# An antibody Fv against the Drosophila La protein homolog

Target, the HTH La-type RNA-binding domain of the Drosophila melanogaster La protein homolog: AGGFTKQERAIIRQVEYYFGDANLNRDKFLREQIGKNEDGWVPLSVLVTFKRLASLSTDLSEIVAALNKSEEGLVEISEDKLSLRRHPERPIPE

Starting Fv: VH: QVELVQSGAEVKKPGESLKISCKGSGYNFTDNWVGWVRQAPGKGLEWMGIIFPENSNTRYSPSFQGQVTISADKSISTAYLQWSSLKASDTAMYYCATGYENVYRYDYWGQGTLVTVSS VL: DIALTQPASVSGSPGQSITISCTGTSSDIGFFDLVSWYQQHPGKAPKLMIYDASKRPSGVSNRFSGSKSGNTASLTISGLQAEDEADYYCSSPNSVSLSLVFGGGTKLTVL

Co-folded model of the target and the binder:
């Protein structure tokens, strides 16, 4: 809605795709990254190695700023703003 | 299958401009990316940068920022590497490369373009 | 100034196993598991042998294997053959700059 750039919407859509049900059922690499710690945090620096997000931005503050505008509630940003996870209240399907 | 075909060898003098090309086929060029890698004679591989043809976003190694221009024309599935003023130290083999989902994994390489810069 | 250190050369006899190391800082190699290994014969383009530290592309012999522990990645070639004689380069993204870095290269000689 108001306050979103086209760039911001593209970033949000791409990140939410990565953490969406369909992608997490198929994406072995991302599931491995999630499994590297108990809390499911994935560094933003890892996510920006993925071609679709890399094509949009590798600027972590830009990505965080865009995600803070999302109303979906699917992805949580860590306190240090360097990691993302699927919100614990939205469990990953089996 | 996936193929990257580069333009032919170049012999140039210092101060001259040059634009070399890398044409991709057998895959969706526009939805992917092209990396450029330099190899000076007898030396190792050096990453120069990457371009995403869909939106022309380009990123450079700090060592090459301001030294070269990376560009693409998605309508003809071609990426370019360009100098406005060549130096003798630009003598090297230049490779283009691409790959799959991760931008740091180079599965397919062009044959290389040898650029020789001498007086 | 080379971010990833490899031995300048290694050698082995046909049938032996050899290992090439690739070492850097936490930011140069330790943070990611995105190490790639490339084989380059004289006058040829590099060929991807290992990606994601330990995975092989389709068509690469299972004689080639990779591993990573902390800040060191390793390429192991078992059952060494004459055609394995080549230069080998590791690469990894730097976790801060997100630039791709290559090792200095290792010349493998098969004696």
């Amino acid at each position: 809605a108001g306050g979103f750039t086209k760039q911001e919407r593209a970033i949000i859509r791409q990140v939410e795709y990565y953490f969406g049900d369909a992608n997490l059922n198929r994406d072995k690499f991302l599931r491995e990254q999630i499994g590297k710690n108990e809390d499911g945090w994935v560094p933003l620096s890892v996510l920006v190695t993925f071609k679709r997000l890399a094509s949009l931005s590798t600027d972590l503050s830009e990505i965080v700023a865009a995600l803070n505008k999302s109303e979906e509630g699917l992805v949580e940003i860590s306190e240090d703003k360097l990691s993302l996870r699927r919100h614990p209240e939205r469990p990953i399907p089996e | 299958q996936v193929e990257l075909v580069q333009s032919g060898a170049e012999v140039k003098k210092p101060g001259e401009s040059l634009k070399i090309s890398c044409k991709g086929s057998g895959y969706n060029f526009t939805d992917n990316w092209v990396g450029w890698v330099r190899q000076a004679p007898g030396k190792g591989l050096e990453w120069m940068g990457i371009i995403f043809p869909e939106n022309s976003n380009t990123r450079y190694s700090p060592s090459f920022q301001g030294q070269v221009t990376i560009s693409a024309d998605k309508s003809i599935s071609t990426a370019y590497l360009q100098w406005s003023s060549l130096k003798a130290s630009d003598t090297a083999m230049y490779y283009c490369a691409t790959g799959y989902e991760n931008v740091y994994r180079y599965d397919y390489w062009g044959q290389g373009t040898l650029v020789t810069v001498s007086s | 100034d080379i971010a990833l250190t490899q031995p300048a050369s290694v050698s082995g006899s046909p049938g032996q196993s050899i290992t090439i190391s690739c070492t850097g800082t936490s930011s140069d190699i330790g943070f990611f598991d995105l190490v790639s290994w490339y084989q380059q014969h004289p006058g040829k383009a590099p060929k991807l042998m290992i990606y994601d530290a330990s995975k092989r592309p389709s068509g690469v012999s299972n004689r080639f294997s990779g591993s990573k522990s902390g800040n060191t990645a390793s390429l192991t070639i078992s059952g060494l053959q004459a055609e394995d004689e080549a230069d080998y380069y590791c690469s990894s993204p730097n976790s801060v700059s997100l630039s791709l870095v290559f090792g200095g290269g290792t010349k493998l000689t098969v004696l």

The site is largely helical and centres on target Thr49 and Lys51. Binder residues are marked HC (heavy chain) or LC (light chain), and unmarked residues belong to the target. Numbering is sequential along each chain rather than by an antibody scheme.

Initially, CDR-H3 forms backbone hydrogen bonds with Thr49 and Lys51, while CDR-H1 also meets Lys51. CDR-H2 covers Ala54, Ser55 and Thr58, and the light chain reaches Phe29, Lys36 and the Pro43/Ser45/Val46 patch.

All structures and outcomes here are computational predictions, untested by experiment. Each round mutates the template, the best design so far, and is compared with it.

## The central loop and its flanks

Round 1. For HC Asn57→Lys/HC Glu101→Asp/HC Val103→Ile, the prediction is poorer binding. HC Lys57 rests against Leu56 instead of hydrogen-bonding to the Ser55 backbone. Both CDR-H3 replacements keep their backbone bonds, but HC Ile103 packs only against Ala54, and neighbouring HC Asn102 loses its hydrogen bond to Thr49.

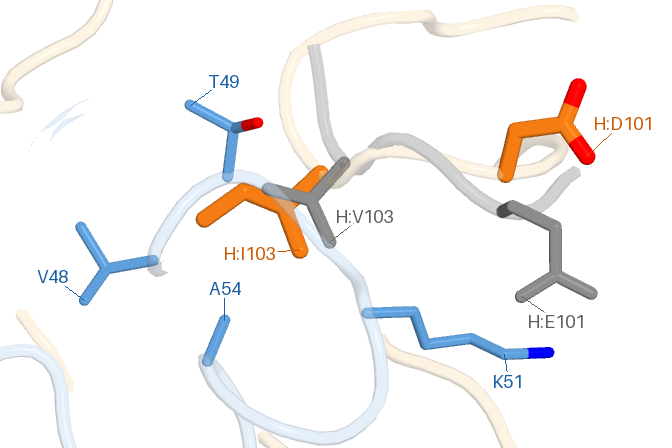
HC Val103→Ile/HC Glu101→Asp beside Thr49, Lys51 and Ala54, with old side chains gray, new ones orange and target residues blue. In every panel, a dashed line is a polar contact in that particular model; some don't hold up in repeat predictions, and the text doesn't count them.

Round 2. The computed binding outcome for HC Asn57→Asp/HC Glu101→Asp/LC Phe32→Leu is a loss. Unlike asparagine, aspartate has no side-chain hydrogen-bond donor, which may explain why HC Asp57 gives up the Ser55 backbone. HC Asn55 also loses its bond there, and LC Leu32 keeps Val46 without covering Ser45 or Thr49.

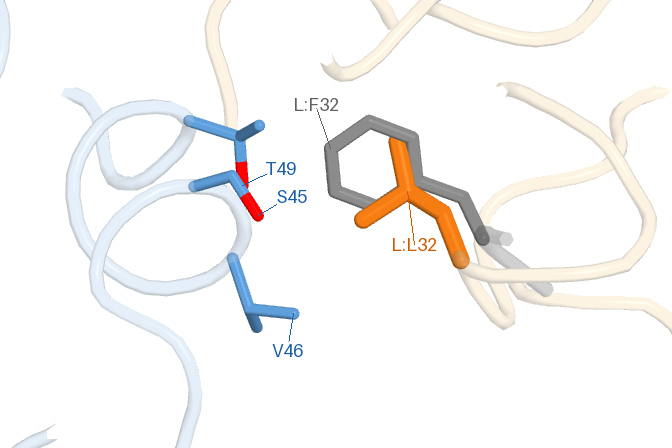
LC Phe32→Leu beside Ser45, Val46 and Thr49.

Round 3. Consider HC Asn32→Ser/HC Phe52→Tyr/HC Glu101→Gln/LC Asp33→Trp. Relative to the template, predicted affinity is greatly lowered, and the Fv cannot be placed reliably. Tryptophan cannot reproduce the LC Asp33 salt bridge to Lys36, and an added hydroxyl may disturb the ring lying over Ala54 and Ser55.

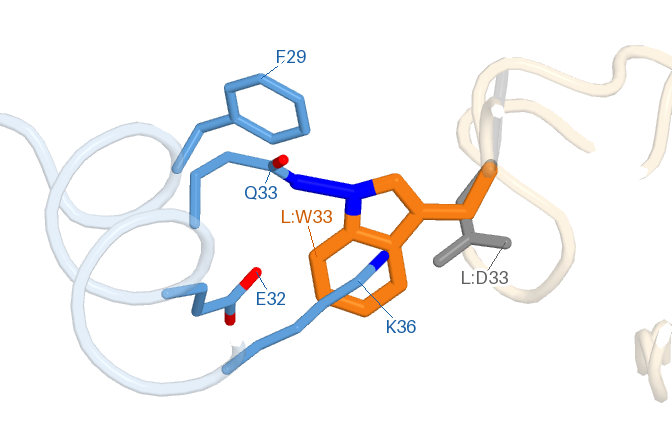
LC Asp33→Trp beside Phe29, Glu32, Gln33 and Lys36.

Round 4. For HC Asn32→Asp/HC Asn57→Met/LC Phe32→Asp, the prediction is essentially unchanged binding, so the template stays. HC Asp32 only grazes Lys51, HC Met57 trades a hydrogen bond for packing against Ser55, and LC Asp32 scarcely reaches its patch. New contacts may compensate, including a backbone bond from HC Asp31 to Lys51 and packing of LC Leu34 against Val46.

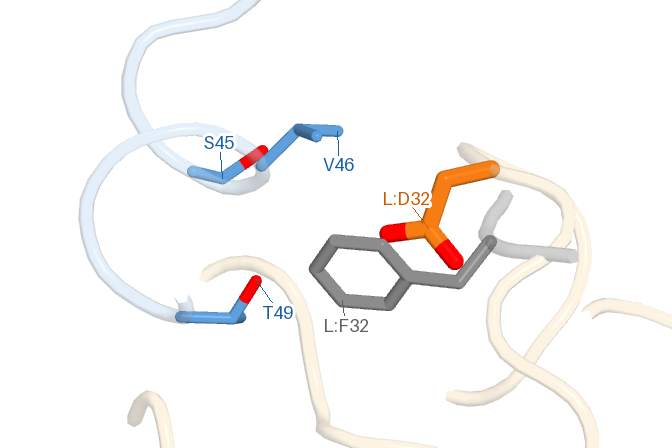
LC Phe32→Asp beside Ser45, Val46 and Thr49.

## Around Lys51 and Thr49

Round 5. The computed binding outcome for HC Trp33→Phe/HC Glu101→Asp/HC Val103→Ile/LC Ser95→Ala is a gain, and this design becomes the template. The smaller HC Phe33 ring still lies against Lys51, which gains a bond from the HC Tyr100 backbone. HC Ile103 preserves valine's packing, while LC Ala95 gives up a marginal contact with Ser45. Both CDR-H3 mutations also appear in the unfavorable round 1, suggesting that the accompanying changes matter.

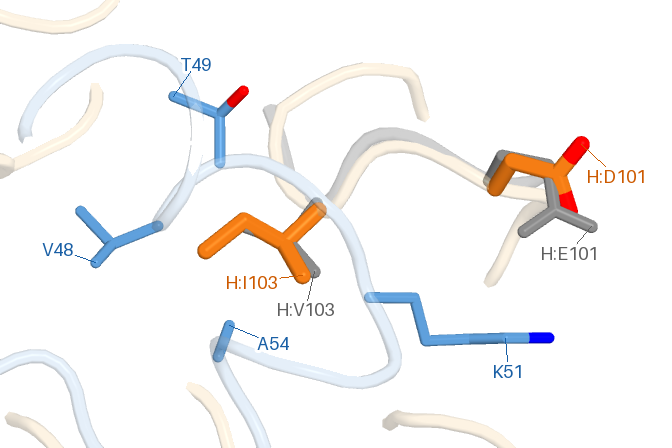
HC Val103→Ile/HC Glu101→Asp beside Val48, Thr49, Lys51 and Ala54.

Round 6. Consider HC Asp31→Trp/HC Asn102→Ser/LC Asp52→Asn/LC Lys55→Met. Predicted affinity falls far below the template's. The shorter HC Ser102 loses both the hydrogen bond and the packing at Thr49, and LC Met55 makes no lasting contact, although LC Asn52 retains Phe29. New bonds to Arg52 from the HC Trp31 backbone and HC Glu54 apparently cannot offset these losses.

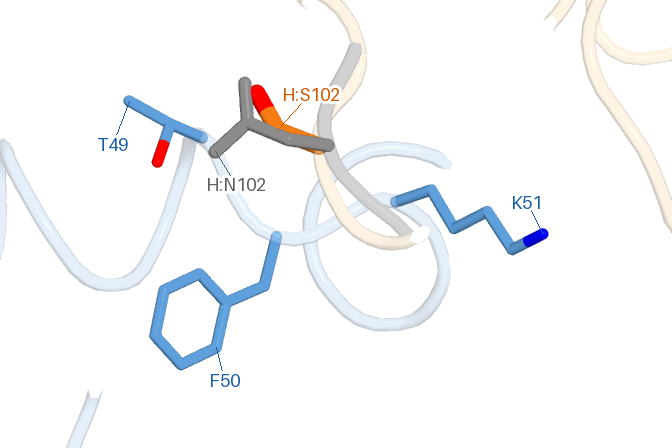
HC Asn102→Ser beside Thr49, Phe50 and Lys51.

Round 7. For HC Asn32→Asp/HC Ile103→Val/LC Phe32→Leu, modelled binding is about the same, and the mutations are not kept. HC Asp32 forms a salt bridge with Lys51, and HC Val103 preserves the central packing. The charge pairing may be cancelled out as HC Asp101 and HC Asn102 lose hydrogen bonds and LC Leu32 covers only Val46.

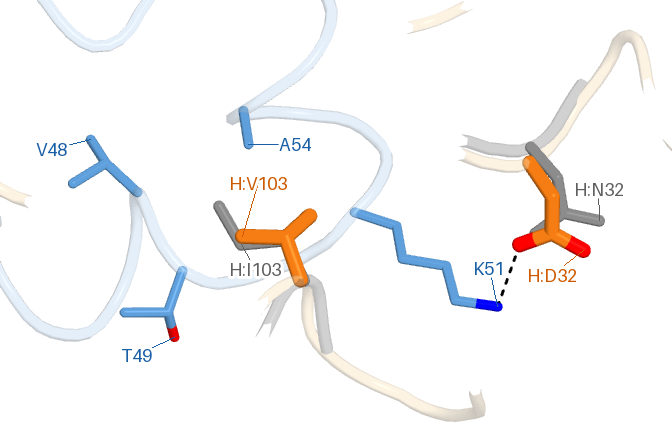
HC Ile103→Val/HC Asn32→Asp beside Thr49, Lys51 and Ala54.

Round 8. The computed binding outcome for HC Asn57→Asp/HC Tyr100→Gly/HC Ile103→Val is a loss. HC Asp57 disengages from Ser55, and HC Val103 no longer packs against Ala54. HC Gly100 keeps the backbone bond to Lys51, although glycine may make the loop more flexible.

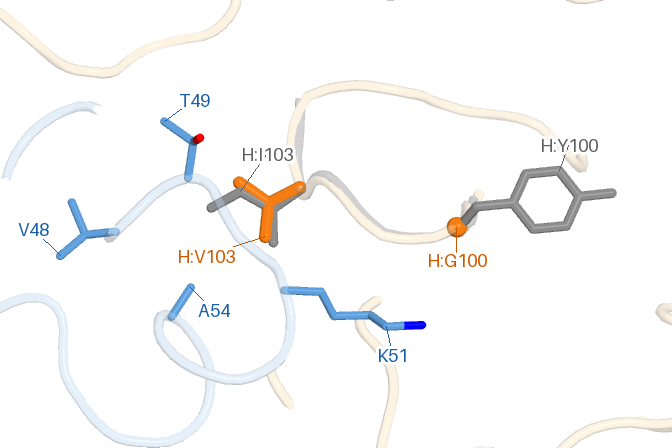
HC Ile103→Val/HC Tyr100→Gly beside Thr49, Lys51 and Ala54.

## CDR-L1 and the Pro43 patch

Round 9. Consider HC Asn32→Asp/HC Ile103→Val/LC Phe31→Leu/LC Phe32→Leu. Relative to the template, predicted affinity is lowered. Only LC Phe31→Leu separates this design from round 7, which implicates it in this background. The Lys51 salt bridge forms again, but LC Leu31 leaves Pro43 and LC Leu32 merely brushes Ser45 and Val46. Paired leucines seem to cover this patch less well than the rings.

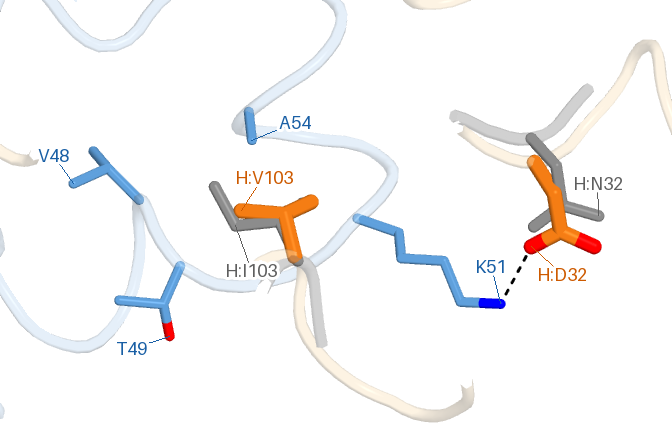
HC Ile103→Val/HC Asn32→Asp beside Val48, Thr49, Lys51 and Ala54.

Round 10. For HC Phe52→Leu/HC Tyr104→Ser/LC Phe31→Ser/LC Leu98→Met, the prediction is much poorer binding. No dependable arrangement of the complex emerges. Removing the rings that meet Ala54, Thr49 and Pro43 plausibly strips too much packing surface at once.

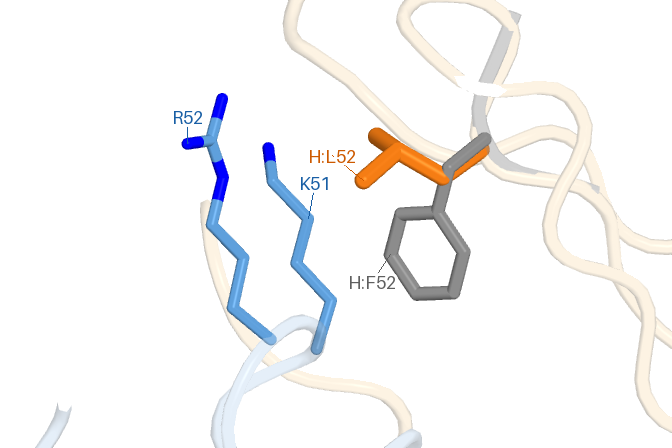
HC Phe52→Leu near Lys51 and Arg52, with the old binder superimposed on the new pose.

Round 11. The computed binding outcome for HC Tyr100→Gln/LC Phe31→Lys/LC Phe32→Ser is no appreciable change, and the template stays. LC Lys31 still meets Pro43, probably through its aliphatic stem, whereas HC Gln100 and LC Ser32 make only glancing contacts. The Fv shifts, losing packing at Lys51 but gaining possibly compensating bonds from HC Asn57 and HC Arg59 to the Leu56 and Thr58 backbones.

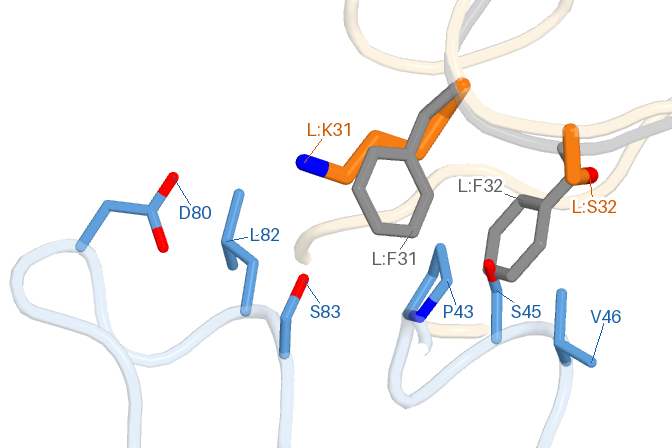
LC Phe31→Lys/LC Phe32→Ser near Pro43, Ser45 and Val46, with the old binder superimposed on the new pose.

## CDR-H2 and the light-chain edge

Round 12. Consider HC Asn57→Lys/LC Ala53→Val/LC Ser97→Thr. Predicted affinity is raised, and this design becomes the template. HC Lys57 bonds to the backbone of Leu56 instead of Ser55, as suits a longer donor, and LC Asp33 gains a bond to Gln33. Neither light-chain replacement touches the target consistently, though indirect effects remain possible. In round 1, the same lysine lacks this backbone bond.

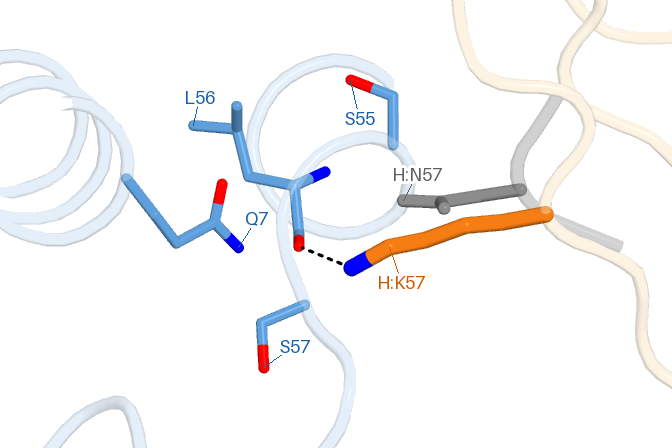
HC Asn57→Lys beside Gln7, Ser55, Leu56 and Ser57.

Round 13. For HC Asn32→Asp/HC Lys57→Asp/HC Tyr100→Glu/HC Ile103→Val, the prediction is poorer binding. HC Asp32 pairs with Lys51, but HC Glu100 hardly reaches it, so the additional acid finds no clear role. HC Asp57 forfeits the Leu56 bond, HC Asn55 releases its bond to Ser55, and HC Val103 loses Ala54.

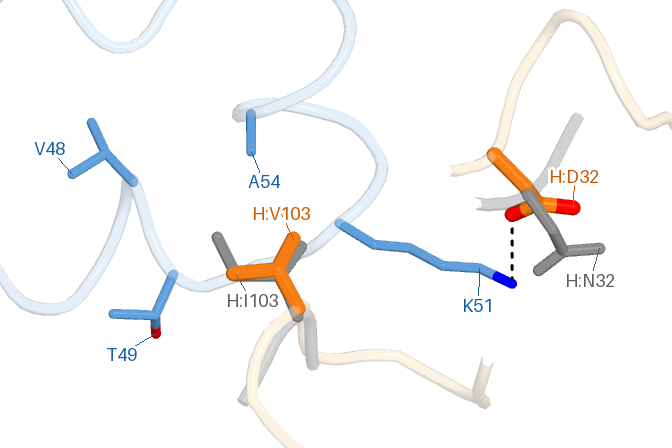
HC Ile103→Val/HC Asn32→Asp beside Thr49, Lys51 and Ala54.

Round 14. The computed binding outcome for HC Phe52→Val/HC Asp101→Ile/LC Phe32→Leu/LC Asp33→Asn is a large loss. The new contacts are too uncertain to assign. Likely liabilities include the missing ring over Ala54 and Ser55 and the missing negative charge opposite Lys36.

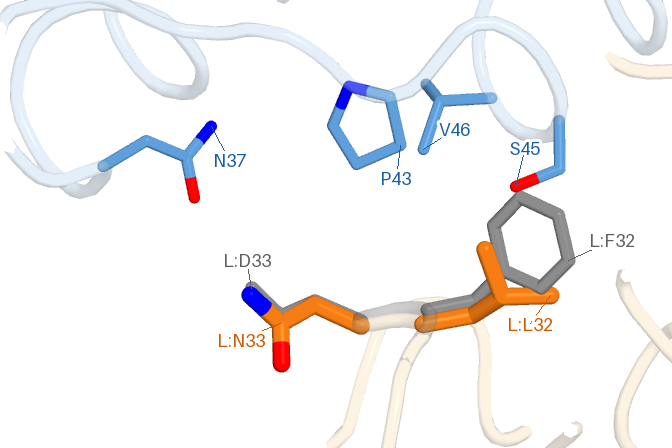
LC Phe32→Leu/LC Asp33→Asn near Asn37, Pro43, Ser45 and Val46, with the old binder superimposed on the new pose.

Round 15. Consider HC Thr30→Ala/HC Lys57→Arg/LC Phe31→Tyr. Predicted affinity is slightly raised, and these mutations enter the template. HC Arg57 keeps the Leu56 backbone bond and adds packing there, while HC Arg59 gains a bond to Thr58. LC Tyr31, now bearing a hydroxyl, exchanges Pro43 for packing and a hydrogen bond at Ser45, which LC Phe32 vacates. HC position 30 has no lasting contact before or after.

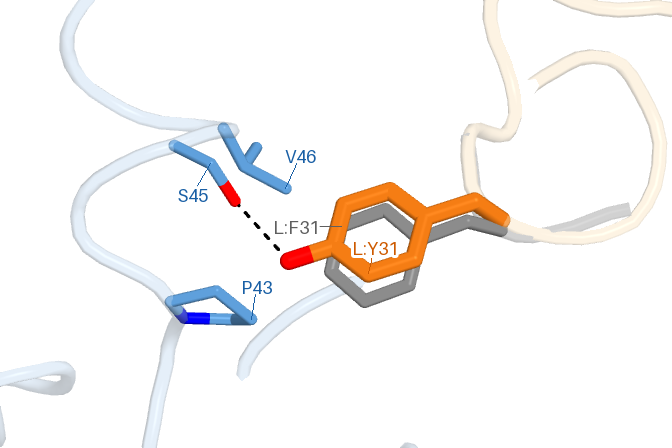
LC Phe31→Tyr beside Pro43, Ser45 and Val46.

## The heavy-chain face

Round 16. For HC Phe33→Tyr/HC Phe52→Ser/HC Ile103→Glu, the prediction is much poorer binding, with no well-defined complex. Serine removes the aromatic cover over Ala54 and Ser55. Glutamate puts a charge where isoleucine packs among Thr49, Lys51 and Ala54, and burying it may be costly despite the nearby lysine.

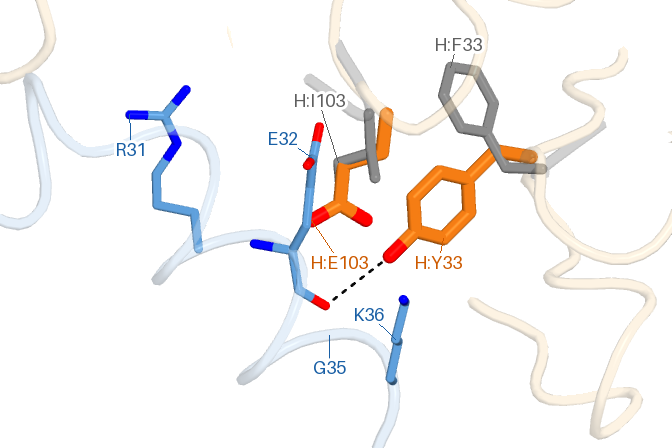
HC Ile103→Glu/HC Phe33→Tyr near Arg31, Glu32 and Lys36, with the old binder superimposed on the new pose.

Round 17. The computed binding outcome for HC Phe33→Lys/HC Arg59→Trp/HC Asn102→Leu/LC Lys55→Leu is a large loss. Placement is again unreliable. The mutations replace side chains that hydrogen-bond to Thr58 and Thr49 and remove the template's salt bridge between LC Lys55 and Glu32. HC Lys33 may also repel Lys51.

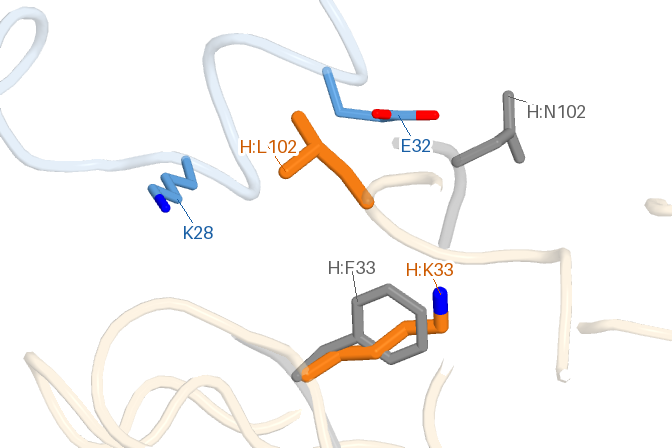
HC Asn102→Leu/HC Phe33→Lys near Lys28 and Glu32, with the old binder superimposed on the new pose.

## The interface as a whole

The best design, from round 15, is predicted to bind far better than the starting Fv: VH: QVELVQSGAEVKKPGESLKISCKGSGYNFADNFVGWVRQAPGKGLEWMGIIFPENSRTRYSPSFQGQVTISADKSISTAYLQWSSLKASDTAMYYCATGYDNIYRYDYWGQGTLVTVSS VL: DIALTQPASVSGSPGQSITISCTGTSSDIGYFDLVSWYQQHPGKAPKLMIYDVSKRPSGVSNRFSGSKSGNTASLTISGLQAEDEADYYCSSPNAVTLSLVFGGGTKLTVL

It carries HC Thr30→Ala/HC Trp33→Phe/HC Asn57→Arg/HC Glu101→Asp/HC Val103→Ile and LC Phe31→Tyr/LC Ala53→Val/LC Ser95→Ala/LC Ser97→Thr, and its interface is modelled with confidence.

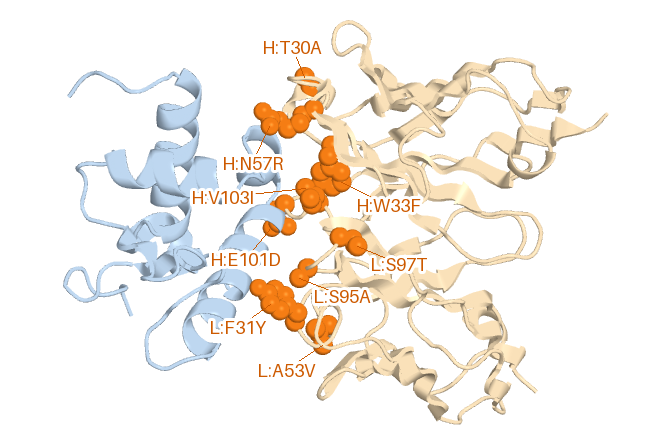
The final complex, with the target pale blue, the binder pale orange and side chains that differ from the start as orange spheres.

At the centre, the predictions favor a CDR-H3 whose backbone bonds to Thr49 and Lys51, supported by the HC Asn102 amide, a branched hydrophobe at HC 103 and the HC Tyr104 ring. Lys51 suits an aromatic at HC 33 and a polar residue at HC 32, where designs with a salt bridge show no net gain.

On the flanks, they favor HC Phe52 over Ala54 and Ser55, with hydrogen-bond donors at HC 55, 57 and 59, including a long basic side chain at HC 57 that reaches the Leu56 backbone. They also favor an LC 31 side chain that engages Pro43 or Ser45, and complementary charges at LC Asp33 and LC Lys55. LC 32 appears more permissive.

The predictions disfavor aspartate at HC 57, paired leucines at LC 31 and 32, and replacement of HC Phe52, HC Asn102 or LC Asp33. Because the mutations come in groups, most of these preferences are inferences from recurring patterns.